Scientist: The target is the putative ATP-dependent zinc protease domain-containing protein from Archaea.

Target sequence: MESNKITIGLIETIKIKDKEIKAKIDTGSDGSSIDINLAAELKLGPILDTKKYRSSHGNTTRPLVEAEIIFKNKNFKVNFNIIDRTNLKYQILIGKNILKKGFLIDPSRE

Starting minibinder: MSEERRELLRRIREAVGGDEAAYERAVRRMERTPGMEEALMELASAAPLRPMMELLLASEEAEEEEEQ

The predicted pose of the binder on its target:
């Protein structure tokens, strides 16, 4: 391990639209997602595309938005799929589309 | 047209408060974005559509401003 990778935990804070929001770190997801109500509150957009997601629970088609975030003092352009996460503890999920960009995950960190 | 599509269109009109111009813009955006109708049907089954209509309408406004 010789790269300048940043070690993170399972819950991290990101900044998006000048707001600090806790996000769940999920190595099991290829992409990142955001709750529909939070996306609207933050006025994310434009929505230019959709993507189909496959899981053991079936297929879904979800809208995509691109947004800039600040995470660990770095700027990222992130594609977020939009889904209803109203009943979940974290409204933002950060997946492998970001985690592959120089992060190591330590599950003992929260 | 299918019953599911009729219900979706009714939900979209309700979500924009009956504003016919907003309704037409939202439907146009939905129709020109592949997969969006399916995505909206799935979102409508779990949540109100108003937040999604706000996002769709914001996208259309941005495109119009850039053309001027």
């Amino acid at each position: 391990m010789e790269s300048n990778k940043i070690t993170i935990g399972l819950i991290e804070t990101i900044k998006i639209k000048d707001k600090e929001i806790k996000a769940k770190i999920d190595t099991g997801s290829d992409g990142s997602s955001i709750d529909i109500n939070l996306a609207a509150e933050l006025k994310l957009g434009p929505i230019l595309d959709t993507k189909k997601y496959r899981s053991s629970h079936g297929n879904t088609t979800r809208p995509l938005v691109e947004a800039e975030i600040i995470f660990k003092n770095k700027n990222f352009k992130v594609n977020f799929n939009i889904i209803d996460r109203t009943n979940l503890k974290y409204q933002i999920l950060i997946g492998k589309n970001i985690l592959k960009k120089g992060f190591l995950i330590d599950p003992s960190r929260e | 047209m299918s019953e599911e599509r009729r219900e979706l269109l009714r939900r979209i009109r309700e979500a924009v408060g009956g504003d016919e111009a907003a309704y037409e813009r939202a439907v146009r955006r939905m129709e020109r974005t592949p997969g969006m109708e399916e995505a909206l049907m799935e979102l409508a089954s779990a949540a109100p559509l108003r937040p999604m209509m706000e996002l769709l309408l914001a996208s259309e406004e941005a495109e119009e401003e850039e053309e001027q």

Colleague: All structures and binding outcomes here are computed predictions, and none is an experimental measurement.

Scientist: What does A39N+M52F do to the starting binder?

Colleague: It is predicted to weaken binding sharply. Binder Ala39, in helix 3, lies against target Thr61, Arg62 and Pro63, while Met52, in helix 4, meets target Ile36, Ile47 and Pro63. The mutant cannot be placed reliably. Either bulkier side chain might crowd the interface, so the starting design remains the parent.

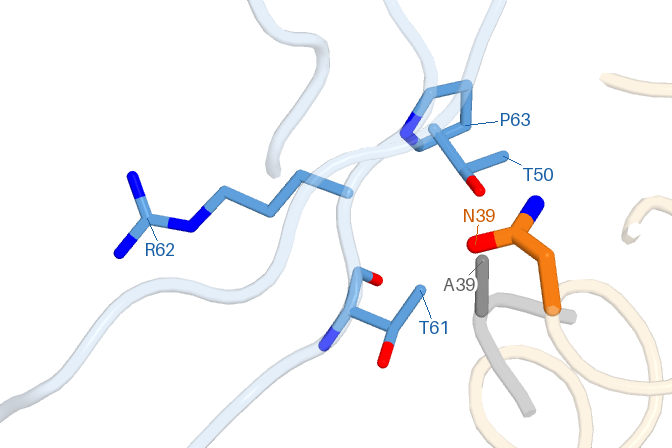
A39N near target Thr50, Thr61, Arg62 and Pro63, with the old side chain gray, the new one orange and target residues blue. Only one of the repeated predictions is pictured each time, with dashes for its possible hydrogen bonds; some don't hold up in repeat predictions, and the text doesn't count them.

Scientist: What about P48A, in helix 4?

Colleague: That is expected to help greatly, and it becomes the parent. Pro48 only grazes target Ile36, whereas alanine settles against it. Binder Leu55 also gains target Ile82, although binder Ser59 loses its contact with target Pro46 and its hydrogen bond to the Ile47 backbone. Removing proline's rigid ring may let the helix seat better.

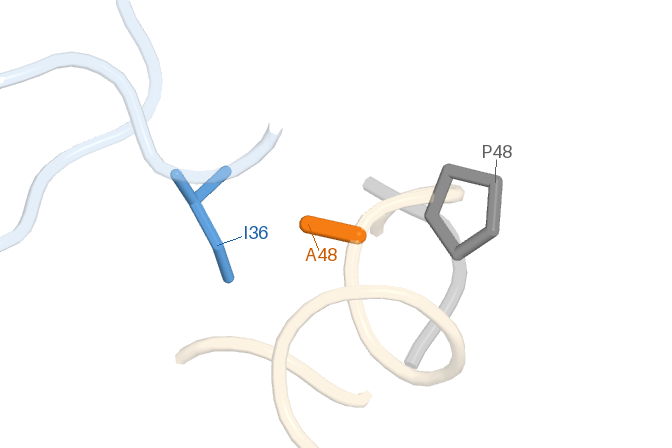
P48A beside target Ile36.

Scientist: And E42L+E54F?

Colleague: Predicted binding weakens severely. In the parent, Glu42 in helix 3 touches target Thr60 and Thr61 and hydrogen-bonds to the latter's backbone, while Glu54 in helix 4 skims target Ala40. Leucine's side chain cannot make that bond, but without a trustworthy model of this complex, neither edit can be singled out.

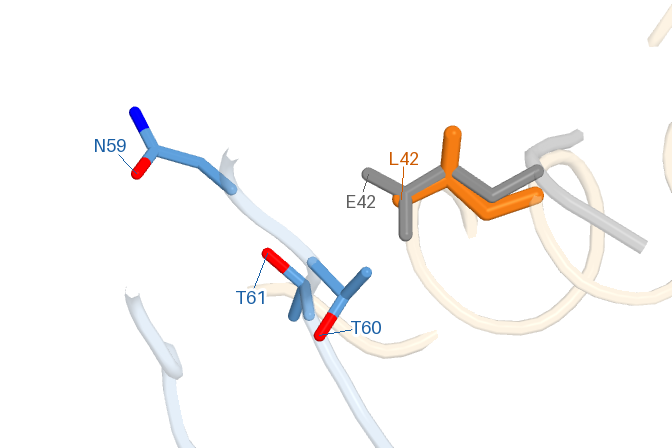
E42L beside target Asn59, Thr60 and Thr61.

Scientist: How does T33I+L55V fare?

Colleague: It is predicted to strengthen binding, and both edits carry forward. In a binder loop, Ile33 keeps threonine's contact with target Asp49 and adds Ile47, a natural hydrophobic partner. In helix 4, the shorter Val55 retains target Ala39, Ala40 and Ile47 but gives up Leu44 and Ile82. Binder Ala48 also eases off target Ile36. The loop's new contact may outweigh these losses, though the edits aren't separated.

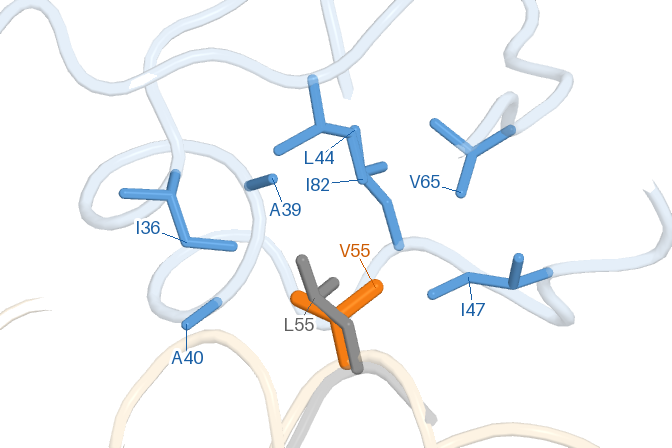
L55V among target Ala39, Ala40, Leu44, Ile47 and Ile82.

Scientist: What happens with I33H+E42F?

Colleague: This pair is expected to hurt badly. Binder His33 stays against target Ile47 but loses Asp49, and binder Phe42 trades the hydrogen bond to target Thr61 for contact with Thr60. From this mutant alone, either change could be responsible.

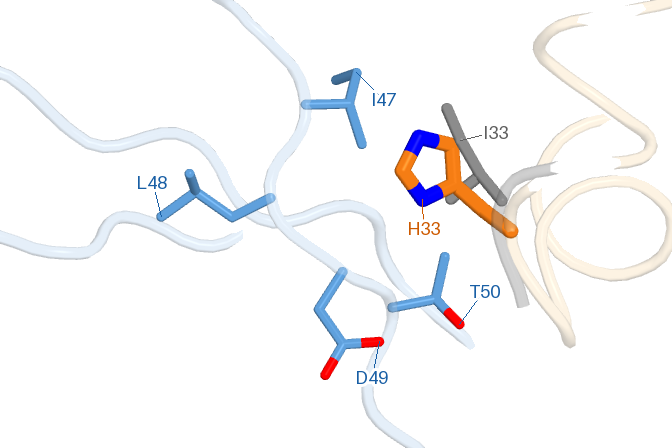
I33H beside target Ile47, Leu48, Asp49 and Thr50.

Scientist: And E42F by itself?

Colleague: Predicted binding is about unchanged, so the parent stays. Phe42 makes the same trade, suggesting that the hydrogen bond is replaceable. That implicates I33H in the previous loss, perhaps because a polar ring suits target Ile47 less well than isoleucine does.

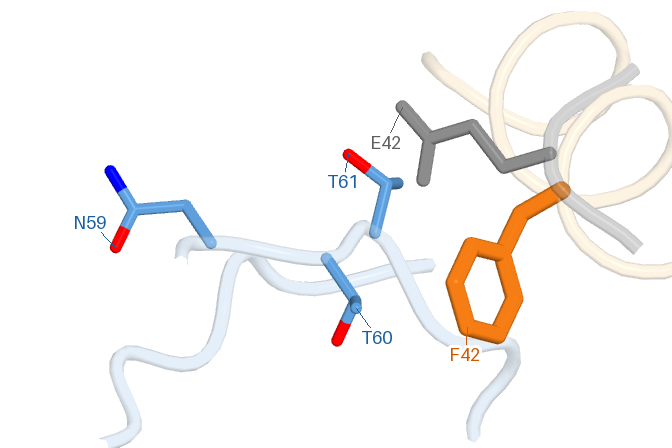
E42F beside target Asn59, Thr60 and Thr61.

Scientist: What about I33L+A48E?

Colleague: It is predicted to weaken binding. Binder Leu33, like histidine, keeps target Ile47 and loses Asp49, so isoleucine's branching may matter as well as its hydrophobicity. Binder Ala48 brushes target Ile36 and Asp84, whereas Glu48 finds no lasting partner. Repulsion from that aspartate could also contribute.

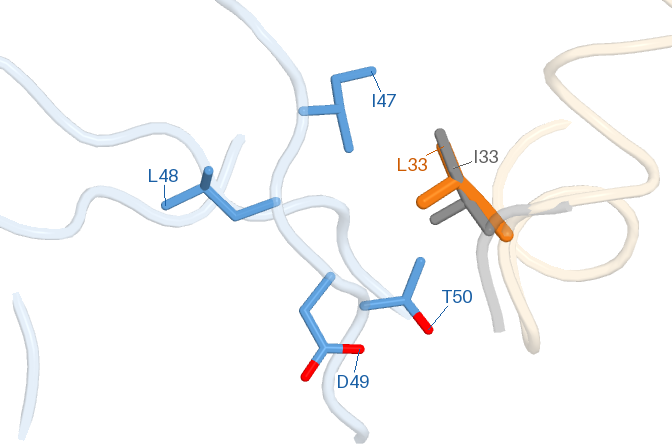
I33L beside target Ile47, Leu48, Asp49 and Thr50.

Scientist: Does E54N change anything?

Colleague: It is expected neither to help nor to hurt, and isn't kept. Binder Glu54 rests on target Ala40 in this parent, and the shorter asparagine hardly reaches it. Neither that contact nor the negative charge seems essential.

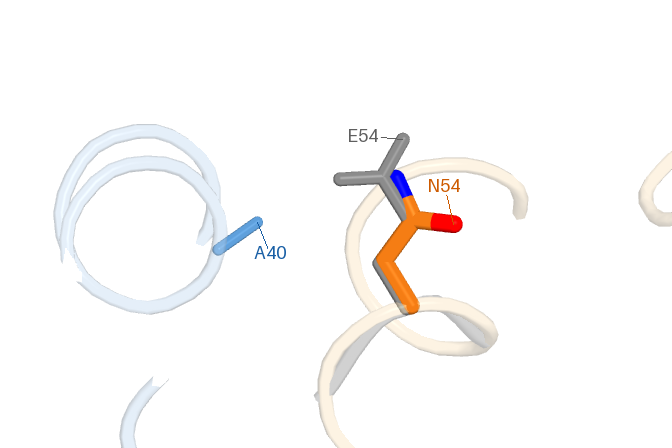
E54N beside target Ala40.

Scientist: How about I33L+M52F?

Colleague: Binding is predicted to weaken greatly. Binder Leu33 again loses target Asp49. Binder Phe52 keeps methionine's contacts with target Ile36 and Pro63 and adds Ile47, so touching more need not mean fitting better. A rigid ring may suit this patch less well than flexible methionine, though I33L may share the blame.

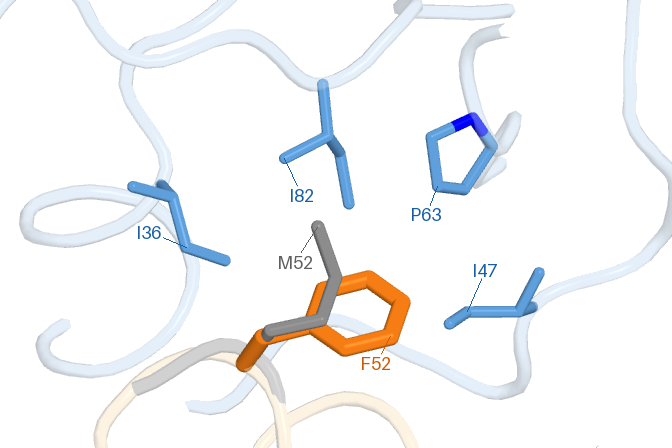
M52F among target Ile36, Ile47, Pro63 and Ile82.

Scientist: What does E38Y+A39D do in helix 3?

Colleague: It is expected to hurt a great deal. Binder Glu38 lies against target Thr61 and hydrogen-bonds to it, while tyrosine makes only glancing contact. Binder Asp39 still meets target Thr61 and Pro63, possibly burying a charge where a methyl group sat. Binder Met36 also loses target Thr50, and binder Glu42 loses its bond to the target backbone.

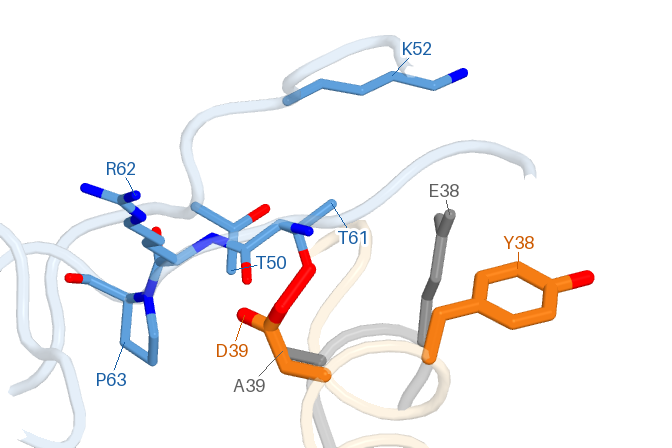
E38Y+A39D near target Thr50, Lys52, Thr61, Arg62 and Pro63.

Scientist: And P51A+A58E?

Colleague: The pair is expected to help, and this mutant becomes the parent. In helix 4, Ala51 touches target Ile36 and Asn37 just as proline does. In the following loop, Ala58 scarcely reaches target Leu44, but Glu58 extends along Lys43, Leu44 and Gly45. The longer reach, a more regular helix, or both could explain the gain.

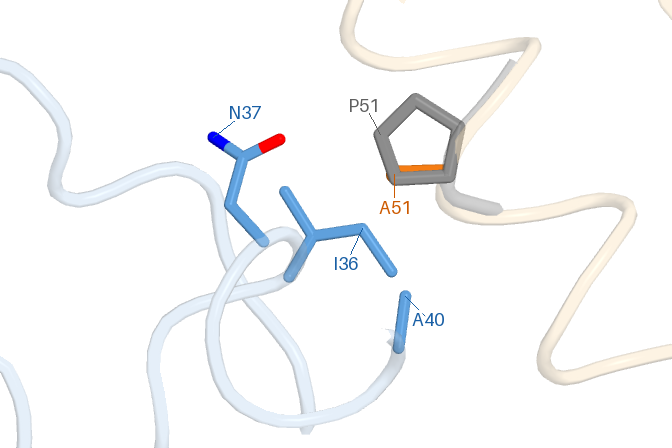
P51A beside target Ile36, Asn37 and Ala40.

Scientist: What if E58K reverses that charge?

Colleague: Predicted binding holds about level, and the parent keeps Glu58. Lysine covers the same target stretch, Lys43 to Gly45. Side-chain length therefore seems more relevant here than attraction to target Lys43.

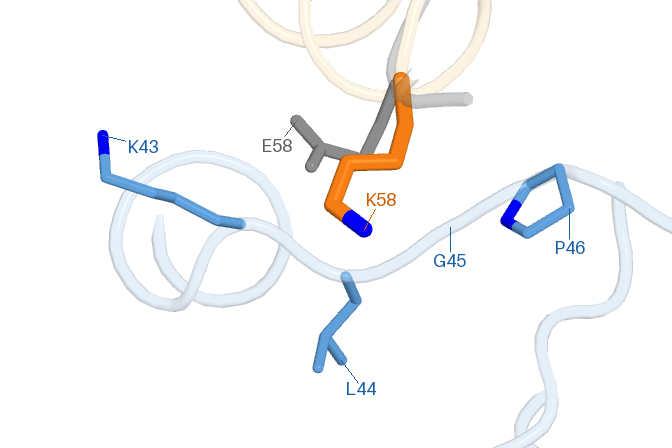
E58K beside target Lys43, Leu44, Gly45 and Pro46.

Scientist: And E60T, farther along that loop?

Colleague: No real change in binding is expected, so it isn't carried forward. Glutamate and threonine both lean on target Pro46, a contact that apparently needs no charge.

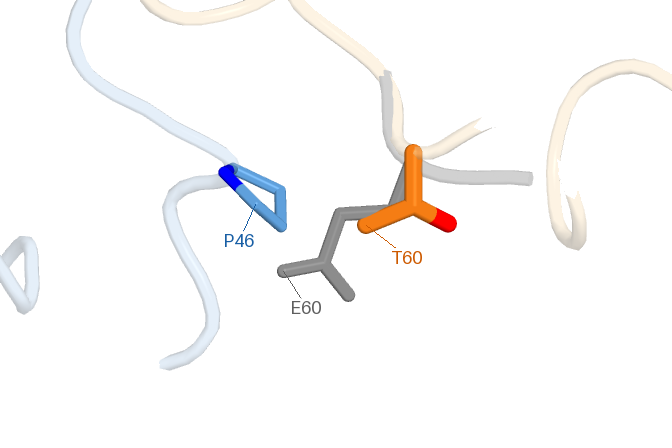
E60T beside target Pro46.

Scientist: How does E42Q compare?

Colleague: It is predicted to leave binding much the same, and Glu42 stays. Glutamine preserves the contact with target Thr60 and the hydrogen bond to the Thr61 backbone, though it no longer nestles against Thr61. As with phenylalanine, losing the charge appears harmless.

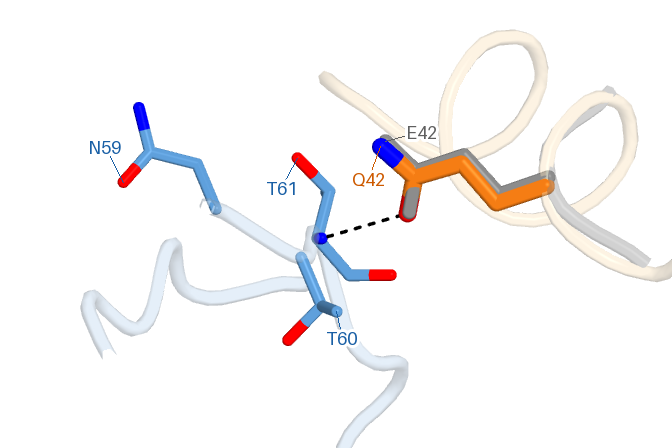
E42Q beside target Asn59, Thr60 and Thr61.

Scientist: What about A39V+A47K?

Colleague: A large weakening of binding is predicted. Binder Val39 adds target Thr50 and Arg62 to alanine's Thr61 and Pro63, but binder Met36 loses target Thr50 and binder Glu42 loses target Thr60. The branched valine may wedge helix 3 away from the surface. In helix 4, Ala47 has no stable partner and Lys47 just brushes target Asn37, but that edit could still contribute.

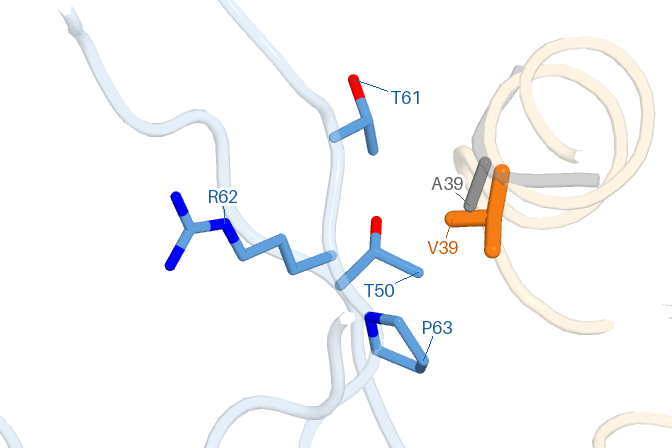
A39V among target Thr50, Thr61, Arg62 and Pro63.

Scientist: What does P34I do?

Colleague: That single edit is expected to hurt severely. The backbone of binder Pro34 hydrogen-bonds to target Thr50, and the mutant has no dependable bound arrangement. Proline's ring probably holds this loop in a shape that presents the bond.

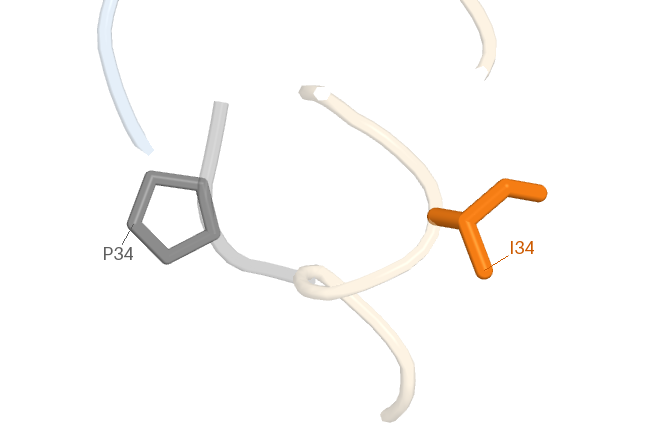
P34I, with the mutant laid onto the parent's pose and no target residue close enough to be drawn.

Scientist: And E54L+V55Y?

Colleague: Together they are predicted to weaken binding substantially. Binder Leu54 loses target Ala40. Binder Tyr55 keeps valine's partners, adds target Leu44 and Ile82, and hydrogen-bonds to the Leu44 backbone. However, binder Ala51 leaves target Ile36 and Asn37, and binder Met36 leaves target Ile47. The large ring may shift helix 4 at its neighbours' expense, though its effect isn't isolated.

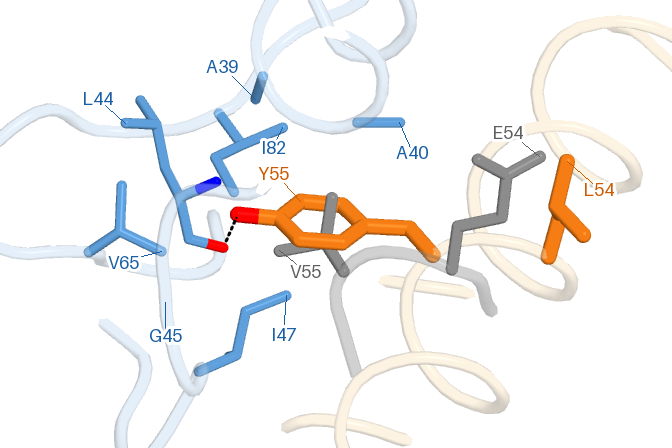
E54L+V55Y near target Ala39, Ala40, Leu44, Ile47 and Ile82.

Scientist: How does M52F+E58L fare?

Colleague: It is expected to hurt heavily. Binder Phe52 retains target Ile36 and Pro63 but loses Ile82, while binder Leu58 keeps target Lys43 and drops Leu44 and Gly45. Either loss could matter. Every mutant with M52F fares much worse, although it always has a companion edit.

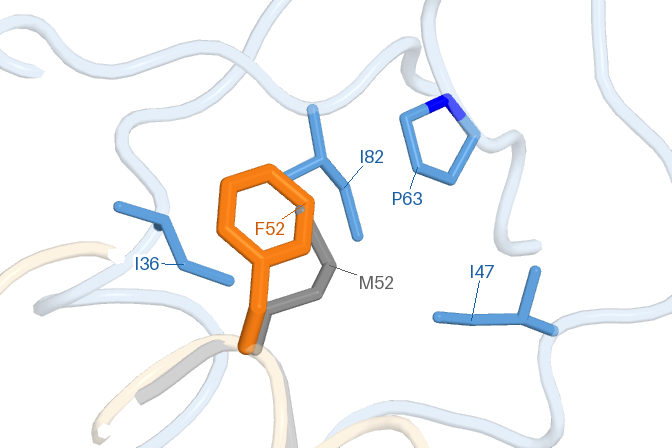
M52F beside target Ile36, Ile47, Pro63 and Ile82.

Scientist: Which design is best overall?

Colleague: The one carrying T33I+P48A+P51A+L55V+A58E. It is predicted to bind far more strongly than the start, and its interface is modelled with confidence.

Its sequence is: MSEERRELLRRIREAVGGDEAAYERAVRRMERIPGMEEALMELASAAALRAMMEVLLESEEAEEEEEQ

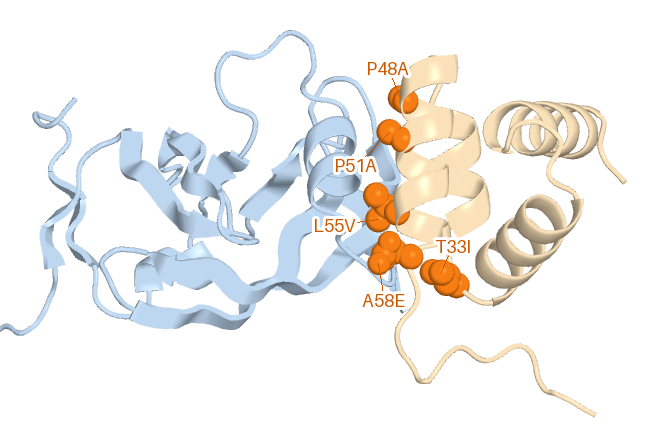
The whole final complex, with the target pale blue, the binder pale orange and side chains that differ from the start as orange spheres.

Scientist: So what does this target want from a binder?

Colleague: The predictions favor compact or flexible nonpolar side chains over target Ile36, Ala40, Ile47 and Pro63. On the binder, that means Ile33, Met36, Ala39, Met52 and Val55, with alanine replacing proline at 48 and 51. Only P48A shows its benefit in isolation. Around that core, they favor binder Pro34 and Glu38 hydrogen-bonding to target Thr50 and Thr61 respectively, and a long side chain of either charge at binder position 58.

Binder positions 42, 54 and 60 tolerate the single edits tried. The predictions argue against isoleucine at 34 and, less directly because those edits come in pairs, against histidine or leucine at 33, anything larger than alanine at 39, and aromatic rings at 38, 52, 54 or 55.